Reshaping a minibinder for a bacterial Bro-N protein

The target, a bacterial Bro-N domain-containing protein: MSNIKLFESKQVRSAWNETEQKWYFSVQDVVEILTDSSDVKQYIKKMLSRDELLKSNWGTICTLVEMSAADDKRRKIQAADTKGLLRIIQSIPSPKAEPKSILELCVI

The starting binder, 94 residues long: GKSALEVLEELMKLLGPDDPVVDKFLAAMLNFMYLVKSGKLKLKEGRPYAKDYVKKAKEIVKKYKGDKKKLYKEFDKETDKFIAEIIKIAKENQ

Structure prediction before any mutation:
Amino acid sequence: MSNIKLFESKQVRSAWNETEQKWYFSVQDVVEILTDSSDVKQYIKKMLSRDELLKSNWGTICTLVEMSAADDKRRKIQAADTKGLLRIIQSIPSPKAEPKSILELCVI
Amino acid sequence: GKSALEVLEELMKLLGPDDPVVDKFLAAMLNFMYLVKSGKLKLKEGRPYAKDYVKKAKEIVKKYKGDKKKLYKEFDKETDKFIAEIIKIAKENQ
């Protein structure tokens, strides 16, 4: 499966894991896109405080993956596969003026 | 109609949650929503392309799920086409 690139920049950083044959996506990038939070780390902390099952599974859902940071240096960041991202997305409430979740914005 | 979340869940049931098709479908939807949320693509302009992509993605999975080599080839082709289309529209808006 080929790598997908975003328009002009990597807003949702991704890395292909050859051993597991799956994609990992930056958790903070996904949360930033799905929320209007100016502080993604604080948002995640609050999200976990209200979702105890997600909190207890956080260490299993997320892994550290080397990716480019904002300063172009390679750093280990928290990432999740599709299953983990789906679980995280389900814990993020929809904007009031938009469909319930980001995936629901693409009603077919 | 179905939401992209409902489609993702269908794909996970059909192929398993760890199948590369599921990962790539989610990546495509996240890229689309990035362009919309960032203001580079208006939802009204992009929604027809996303609807068409989801429809074709489901058709490809149903047709080729018994042949992973064909499935991945056709799914990658359609996904790359979708991403190229929405990027083109976003560039034209600049």

The site spans helices, strands and loops, including the target's first dozen residues and its C-terminal stretch. All structures and binding effects here are computed, and none has been measured. Each step is compared with the current lead, the best design up to that point. The starting binder has no reliable pose, so its residues cannot be assigned contacts.

L26E puts a charge in the binder's second helix. What would you anticipate for binding?

Prediction: essentially no change. The pose remains uncertain, so this says little about what the position prefers, and the replacement is dropped.

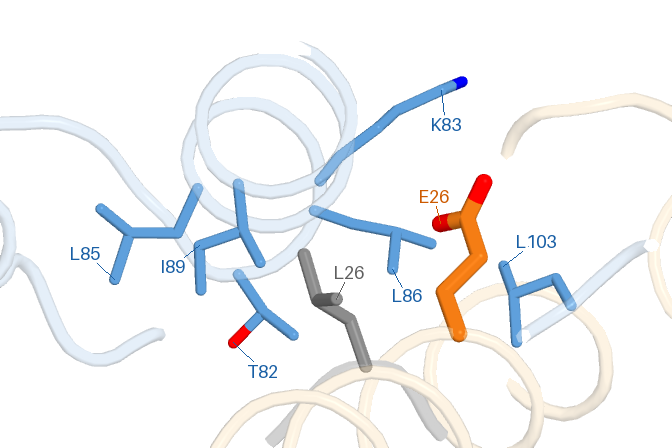
L26E near target T82, L85 and L86, with the old side chain gray, the new one orange and target residues blue. Only one of the repeated predictions is pictured each time, with dashes for its possible hydrogen bonds; the text counts only contacts that most of the models share.

A4N adds a polar amide to the first helix. Does it raise binding?

Prediction: it doesn't; binding is flat. The binder still has no settled position, and A4 stays.

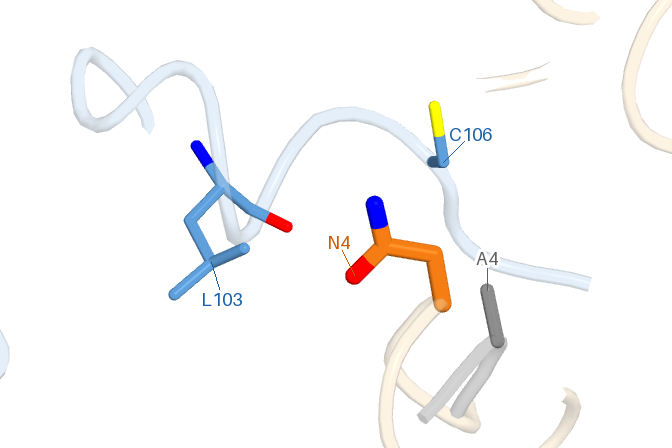
A4N with target L103 and C106.

L5I moves a side-chain branch closer to the backbone of the first helix. Is it deleterious?

Prediction: no, it is neutral. No dependable pose emerges, and L5 is retained.

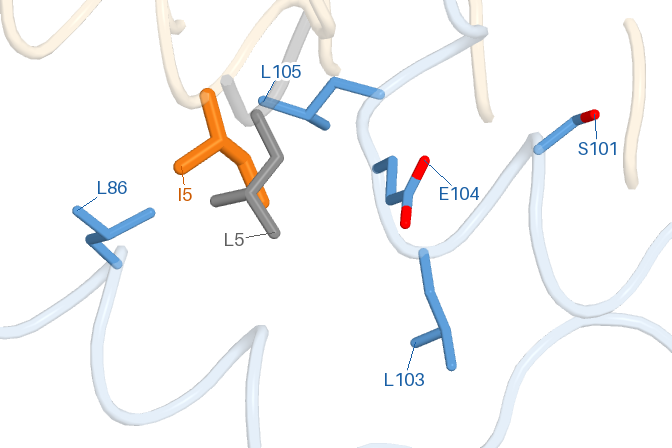
L5I with target L86, L103 and E104.

K51Q removes a positive charge from the third helix. Where does it land relative to the current lead?

Prediction: on par. There are still no trustworthy contacts to interpret, and the starting design remains the lead.

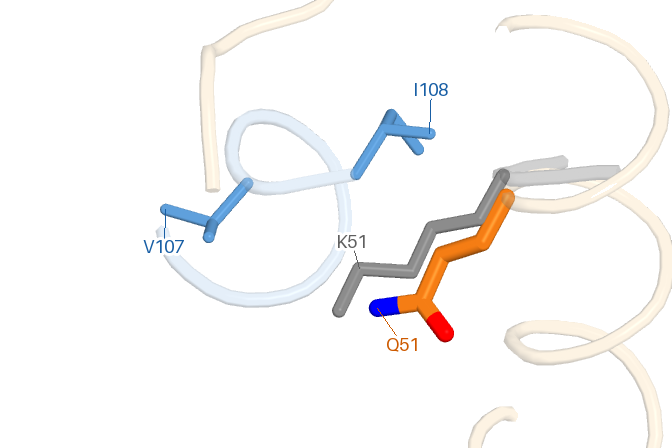
K51Q with target V107 and I108.

M29L+N31Q swaps a flexible hydrophobic residue for a branched one and lengthens an amide, both in the second helix. Is this a poorer binder?

Prediction: no, a far better one, and it becomes the lead. A pose now emerges, with L29 against target L103. Q31 lies on target L6 and F7 and hydrogen-bonds to the F7 backbone. The pair may anchor the helix to both ends of the target chain, though neither replacement can be credited alone.

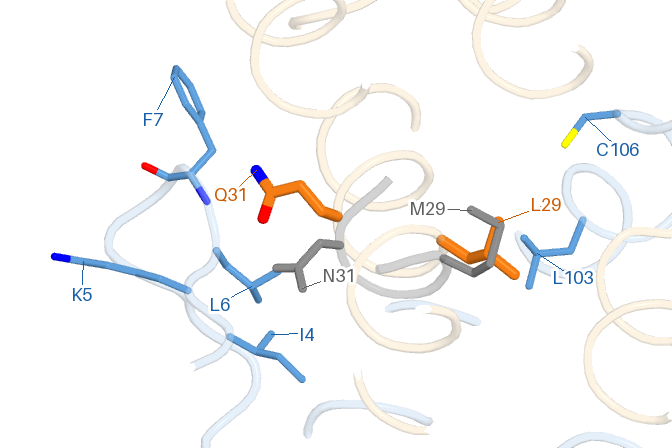
M29L+N31Q with target L6, F7 and L103.

In the second helix, D23 rests on target W23 and hydrogen-bonds to its backbone and to target T82. In the fourth, Y72 touches target M1. What would you expect from D23E+Y72N?

Prediction: a decline, so the pair is dropped. The pose shifts, E23 bonds to target S14 instead, and N72 has no lasting contact. Binder K37 gains a backbone hydrogen bond to target I92, but binder L26 leaves target T82. The longer acid may not fit the original site, although losing the tyrosine could also matter.

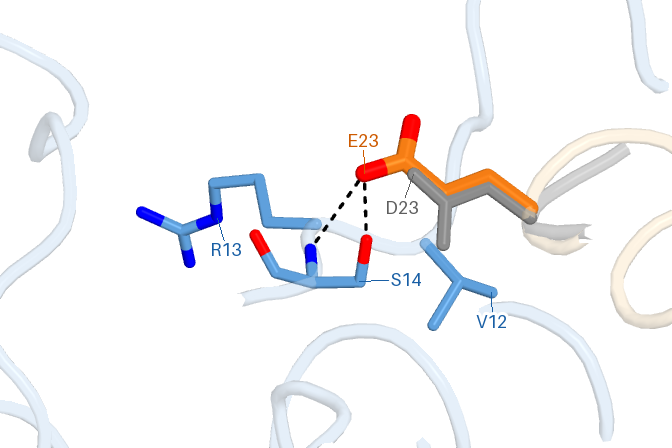
D23E with target V12, R13 and S14, the old binder laid onto the new pose.

M33, in the second helix, sits against target L34 and L103. Does M33Y raise binding?

Prediction: it doesn't; it lowers it. Y33 gives up both leucines for target I102. A rigid ring is probably too bulky for this spot, and the lead keeps M33.

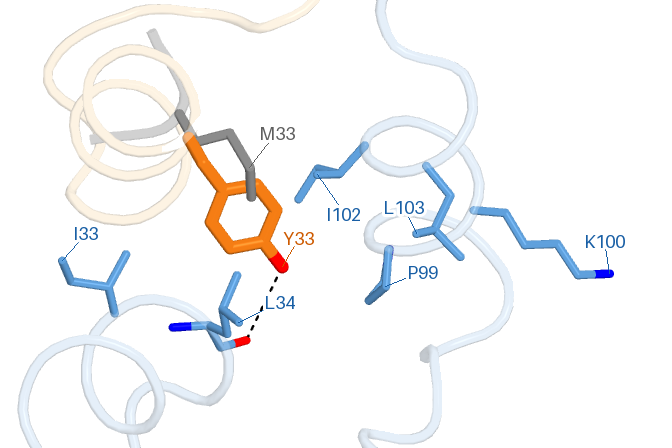
M33Y with target L34, I102 and L103.

L43, in the third helix, only grazes target I102. Is L43K deleterious?

Prediction: no, it is advantageous, and it joins the lead. K43 now lies against I102, and binder F32 gains contact with the same residue. Lysine's long hydrocarbon stem can plausibly cover the isoleucine while its charge stays in water.

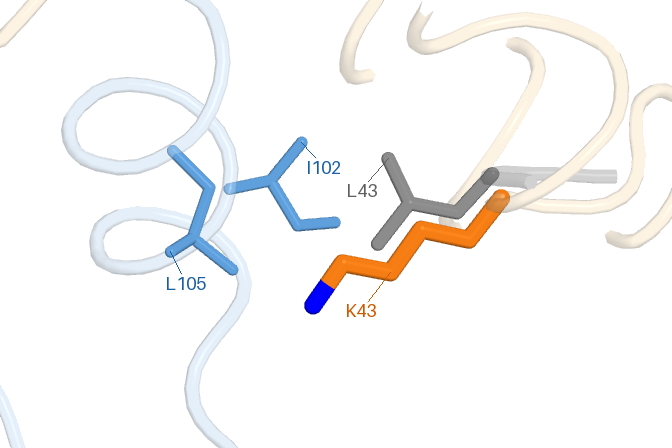
L43K with target I102 and L105.

In the current lead, M33 touches target L34, P99 and L103. Where does M33A land?

Prediction: above the lead, which it replaces. A33 merely brushes target I33, L34, I102 and L103, but binder L8 now reaches target L86 and binder L30 reaches target L34. Less bulk seems to let neighbouring leucines settle onto the target, which also fits the decline with tyrosine.

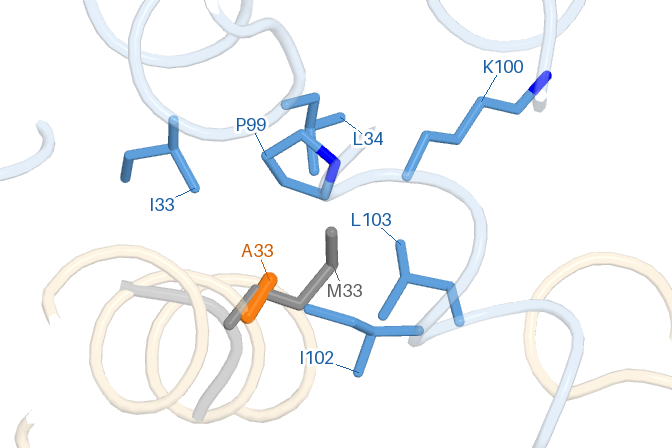
M33A with target I33, L34, I102 and L103.

D23 lies against target W23 and F25, with hydrogen bonds to the W23 backbone and to T82. D23N keeps the shape and removes the charge. Is it a poorer binder?

Prediction: yes, much poorer, and D23 stays. N23 keeps the aromatic contacts and the T82 bond but loses the backbone bond. Binder V22 and L30 lose target T82 and L34, respectively. Binder A27 gains target F25 and binder K37 forms a salt bridge with target D36, without making up the difference. Aspartate's two accepting oxygens, on a short side chain, probably suit this site better than an amide.

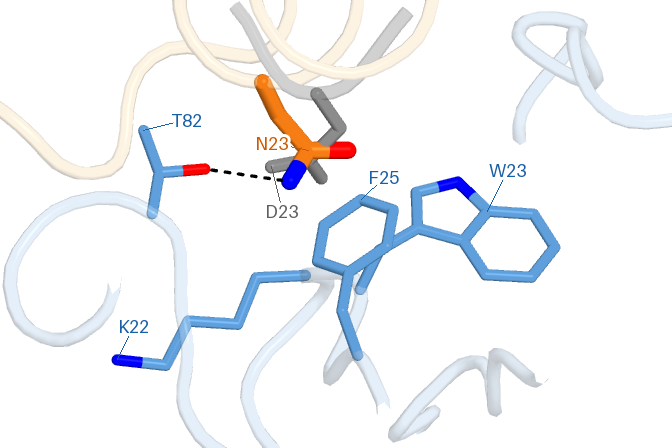
D23N with target W23, F25 and T82.

F32, in the second helix, presses on target I102. What would you anticipate from F32Q?

Prediction: a large decline, so F32 stays. Q32 still touches I102, so the contacts alone don't explain the drop. A polar amide may cover isoleucine less well than a ring does, or give the binder's own fold less support.

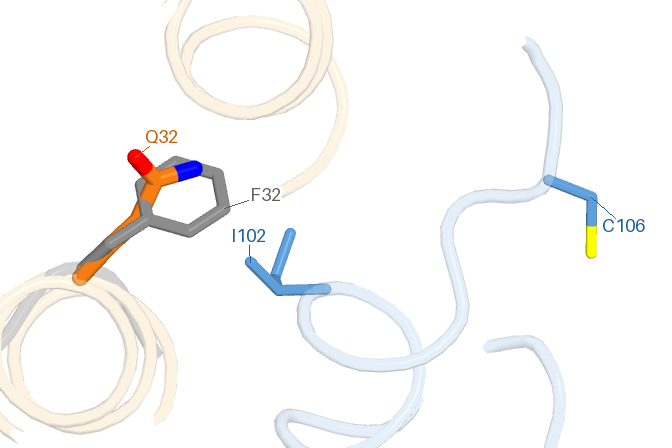
F32Q with target I102 and C106.

D76, in the fourth helix, touches target I4. Does D76Y raise binding?

Prediction: it doesn't; it lowers it sharply and is discarded. The binder no longer has a reliable pose. Tyrosine might crowd the target's N-terminus, but there are no contacts to confirm that.

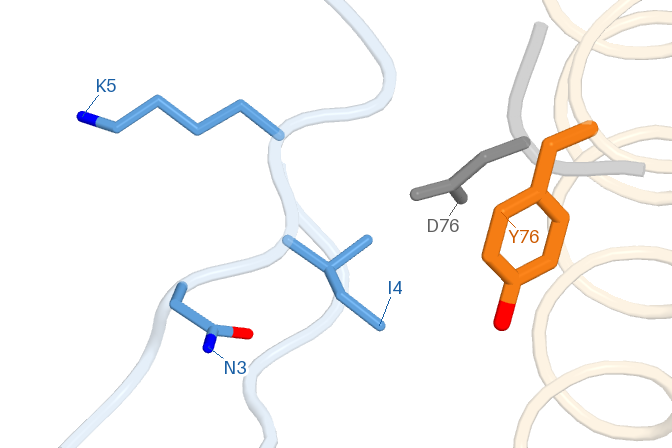
D76Y with target N3, I4 and K5.

Along the second helix, P20 rests on target I4, and Y34 on target Q11 and I33. Is P20N+Y34W deleterious?

Prediction: yes, strongly, and neither is kept. W34 holds the same partners, while N20 leaves I4 and only skims target M1. Binder P17 also loses target K83. Removing proline may loosen the start of the helix, but the larger ring at 34 could share the blame.

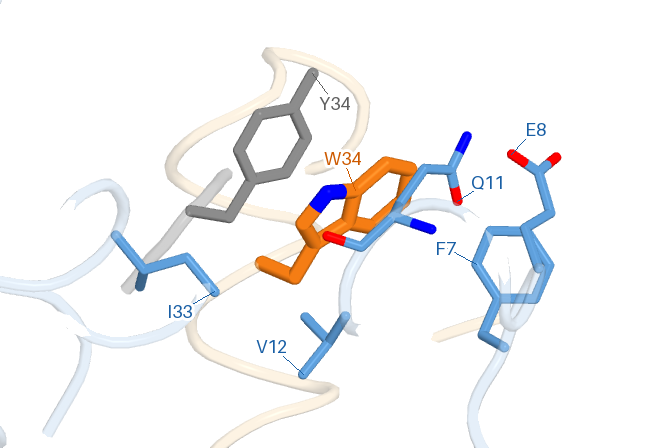
Y34W with target F7, Q11 and I33.

Y34 contacts target Q11 and I33, while K55, in the third helix, lies on target I108. Where does Y34D+K55L land?

Prediction: on par, so the lead is unchanged. D34 retains both partners, and L55 makes only glancing contact with target V107 and I108. Neither original side chain looks essential, unless the two effects cancel.

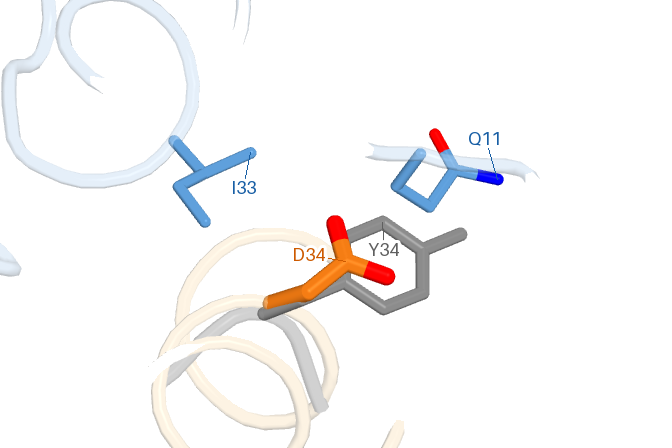
Y34D with target Q11 and I33.

L26 covers target T82 and L85, and K51 touches target C106. Is L26V+K51Q a poorer binder?

Prediction: yes, poorer, and the pair is dropped. V26 keeps T82 but loses L85, Q51 moves to target L105, and binder K43 gains a hydrogen bond to target S101. Valine's shorter reach is a plausible cause. The earlier neutral results for L26E and K51Q came without a settled pose, so they cannot separate these two effects.

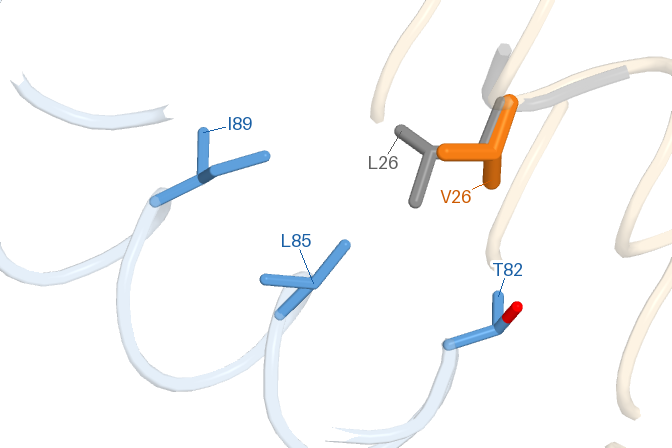
L26V with target T82, L85 and I89.

F32 sits on target I102. K37, in the same helix, lies against target I33 and P99 and hydrogen-bonds to the backbone of target E32 and T35. What would you expect from F32D+K37I?

Prediction: a large decline, and both are discarded. No dependable pose remains. Aspartate brings a charge to a hydrophobic contact, and isoleucine cannot make lysine's side-chain hydrogen bonds. The result agrees with F32Q, but leaves K37's own share unknown.

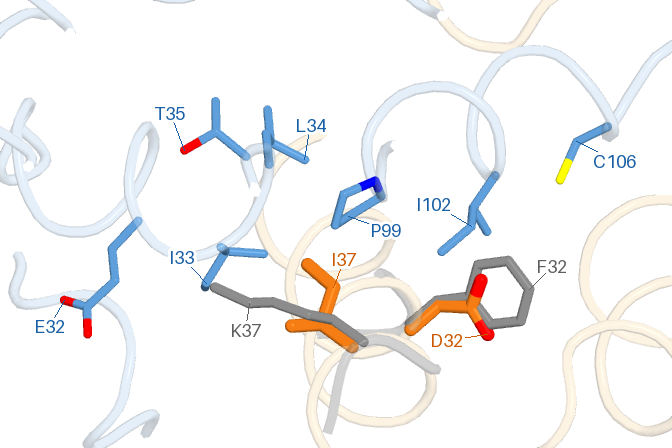
F32D+K37I with target E32, I33, T35 and I102, the variant laid onto the earlier design's pose.

The best design overall carries M29L+N31Q+M33A+L43K. It is predicted to bind far better than the start, with a confidently modelled interface.

Its sequence: GKSALEVLEELMKLLGPDDPVVDKFLAALLQFAYLVKSGKLKKKEGRPYAKDYVKKAKEIVKKYKGDKKKLYKEFDKETDKFIAEIIKIAKENQ

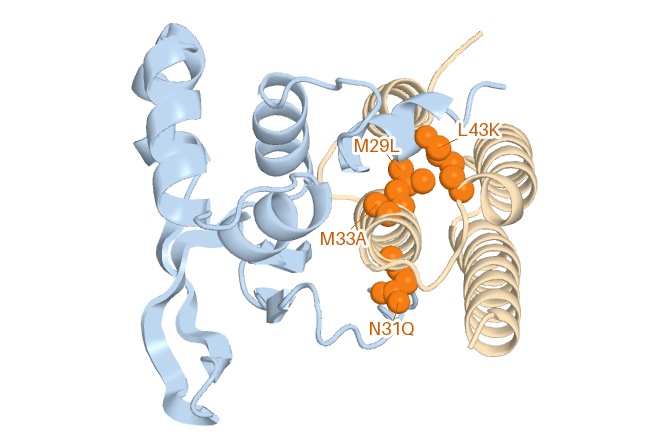
The final complex, with the target pale blue, the binder pale orange and side chains that differ from the start as orange spheres.

The predictions favor broad hydrophobic coverage held in place by a few polar contacts. Binder L5, L8 and M12 gather around target L86, while L26 covers target T82 and L85, and L30 covers target V30 and L34. Binder A27, A28 and I83 meet target F7. Backbone hydrogen bonds from binder K2 and A4 hold the target's tail. L29 and Q31 are favored as a pair, although neither is among the final model's steady contacts.

The clearest predicted preferences are aspartate at binder position 23 for its hydrogen bonds, a small residue at 33, and phenylalanine at 32 with lysine at 43 around target I102. P20, L26 and K37 are worth keeping on weaker evidence, since their losses came in paired steps, while positions 34 and 55 may be more forgiving. The predictions argue against neutralizing D23, making position 32 polar, or placing tyrosine at 33 or 76.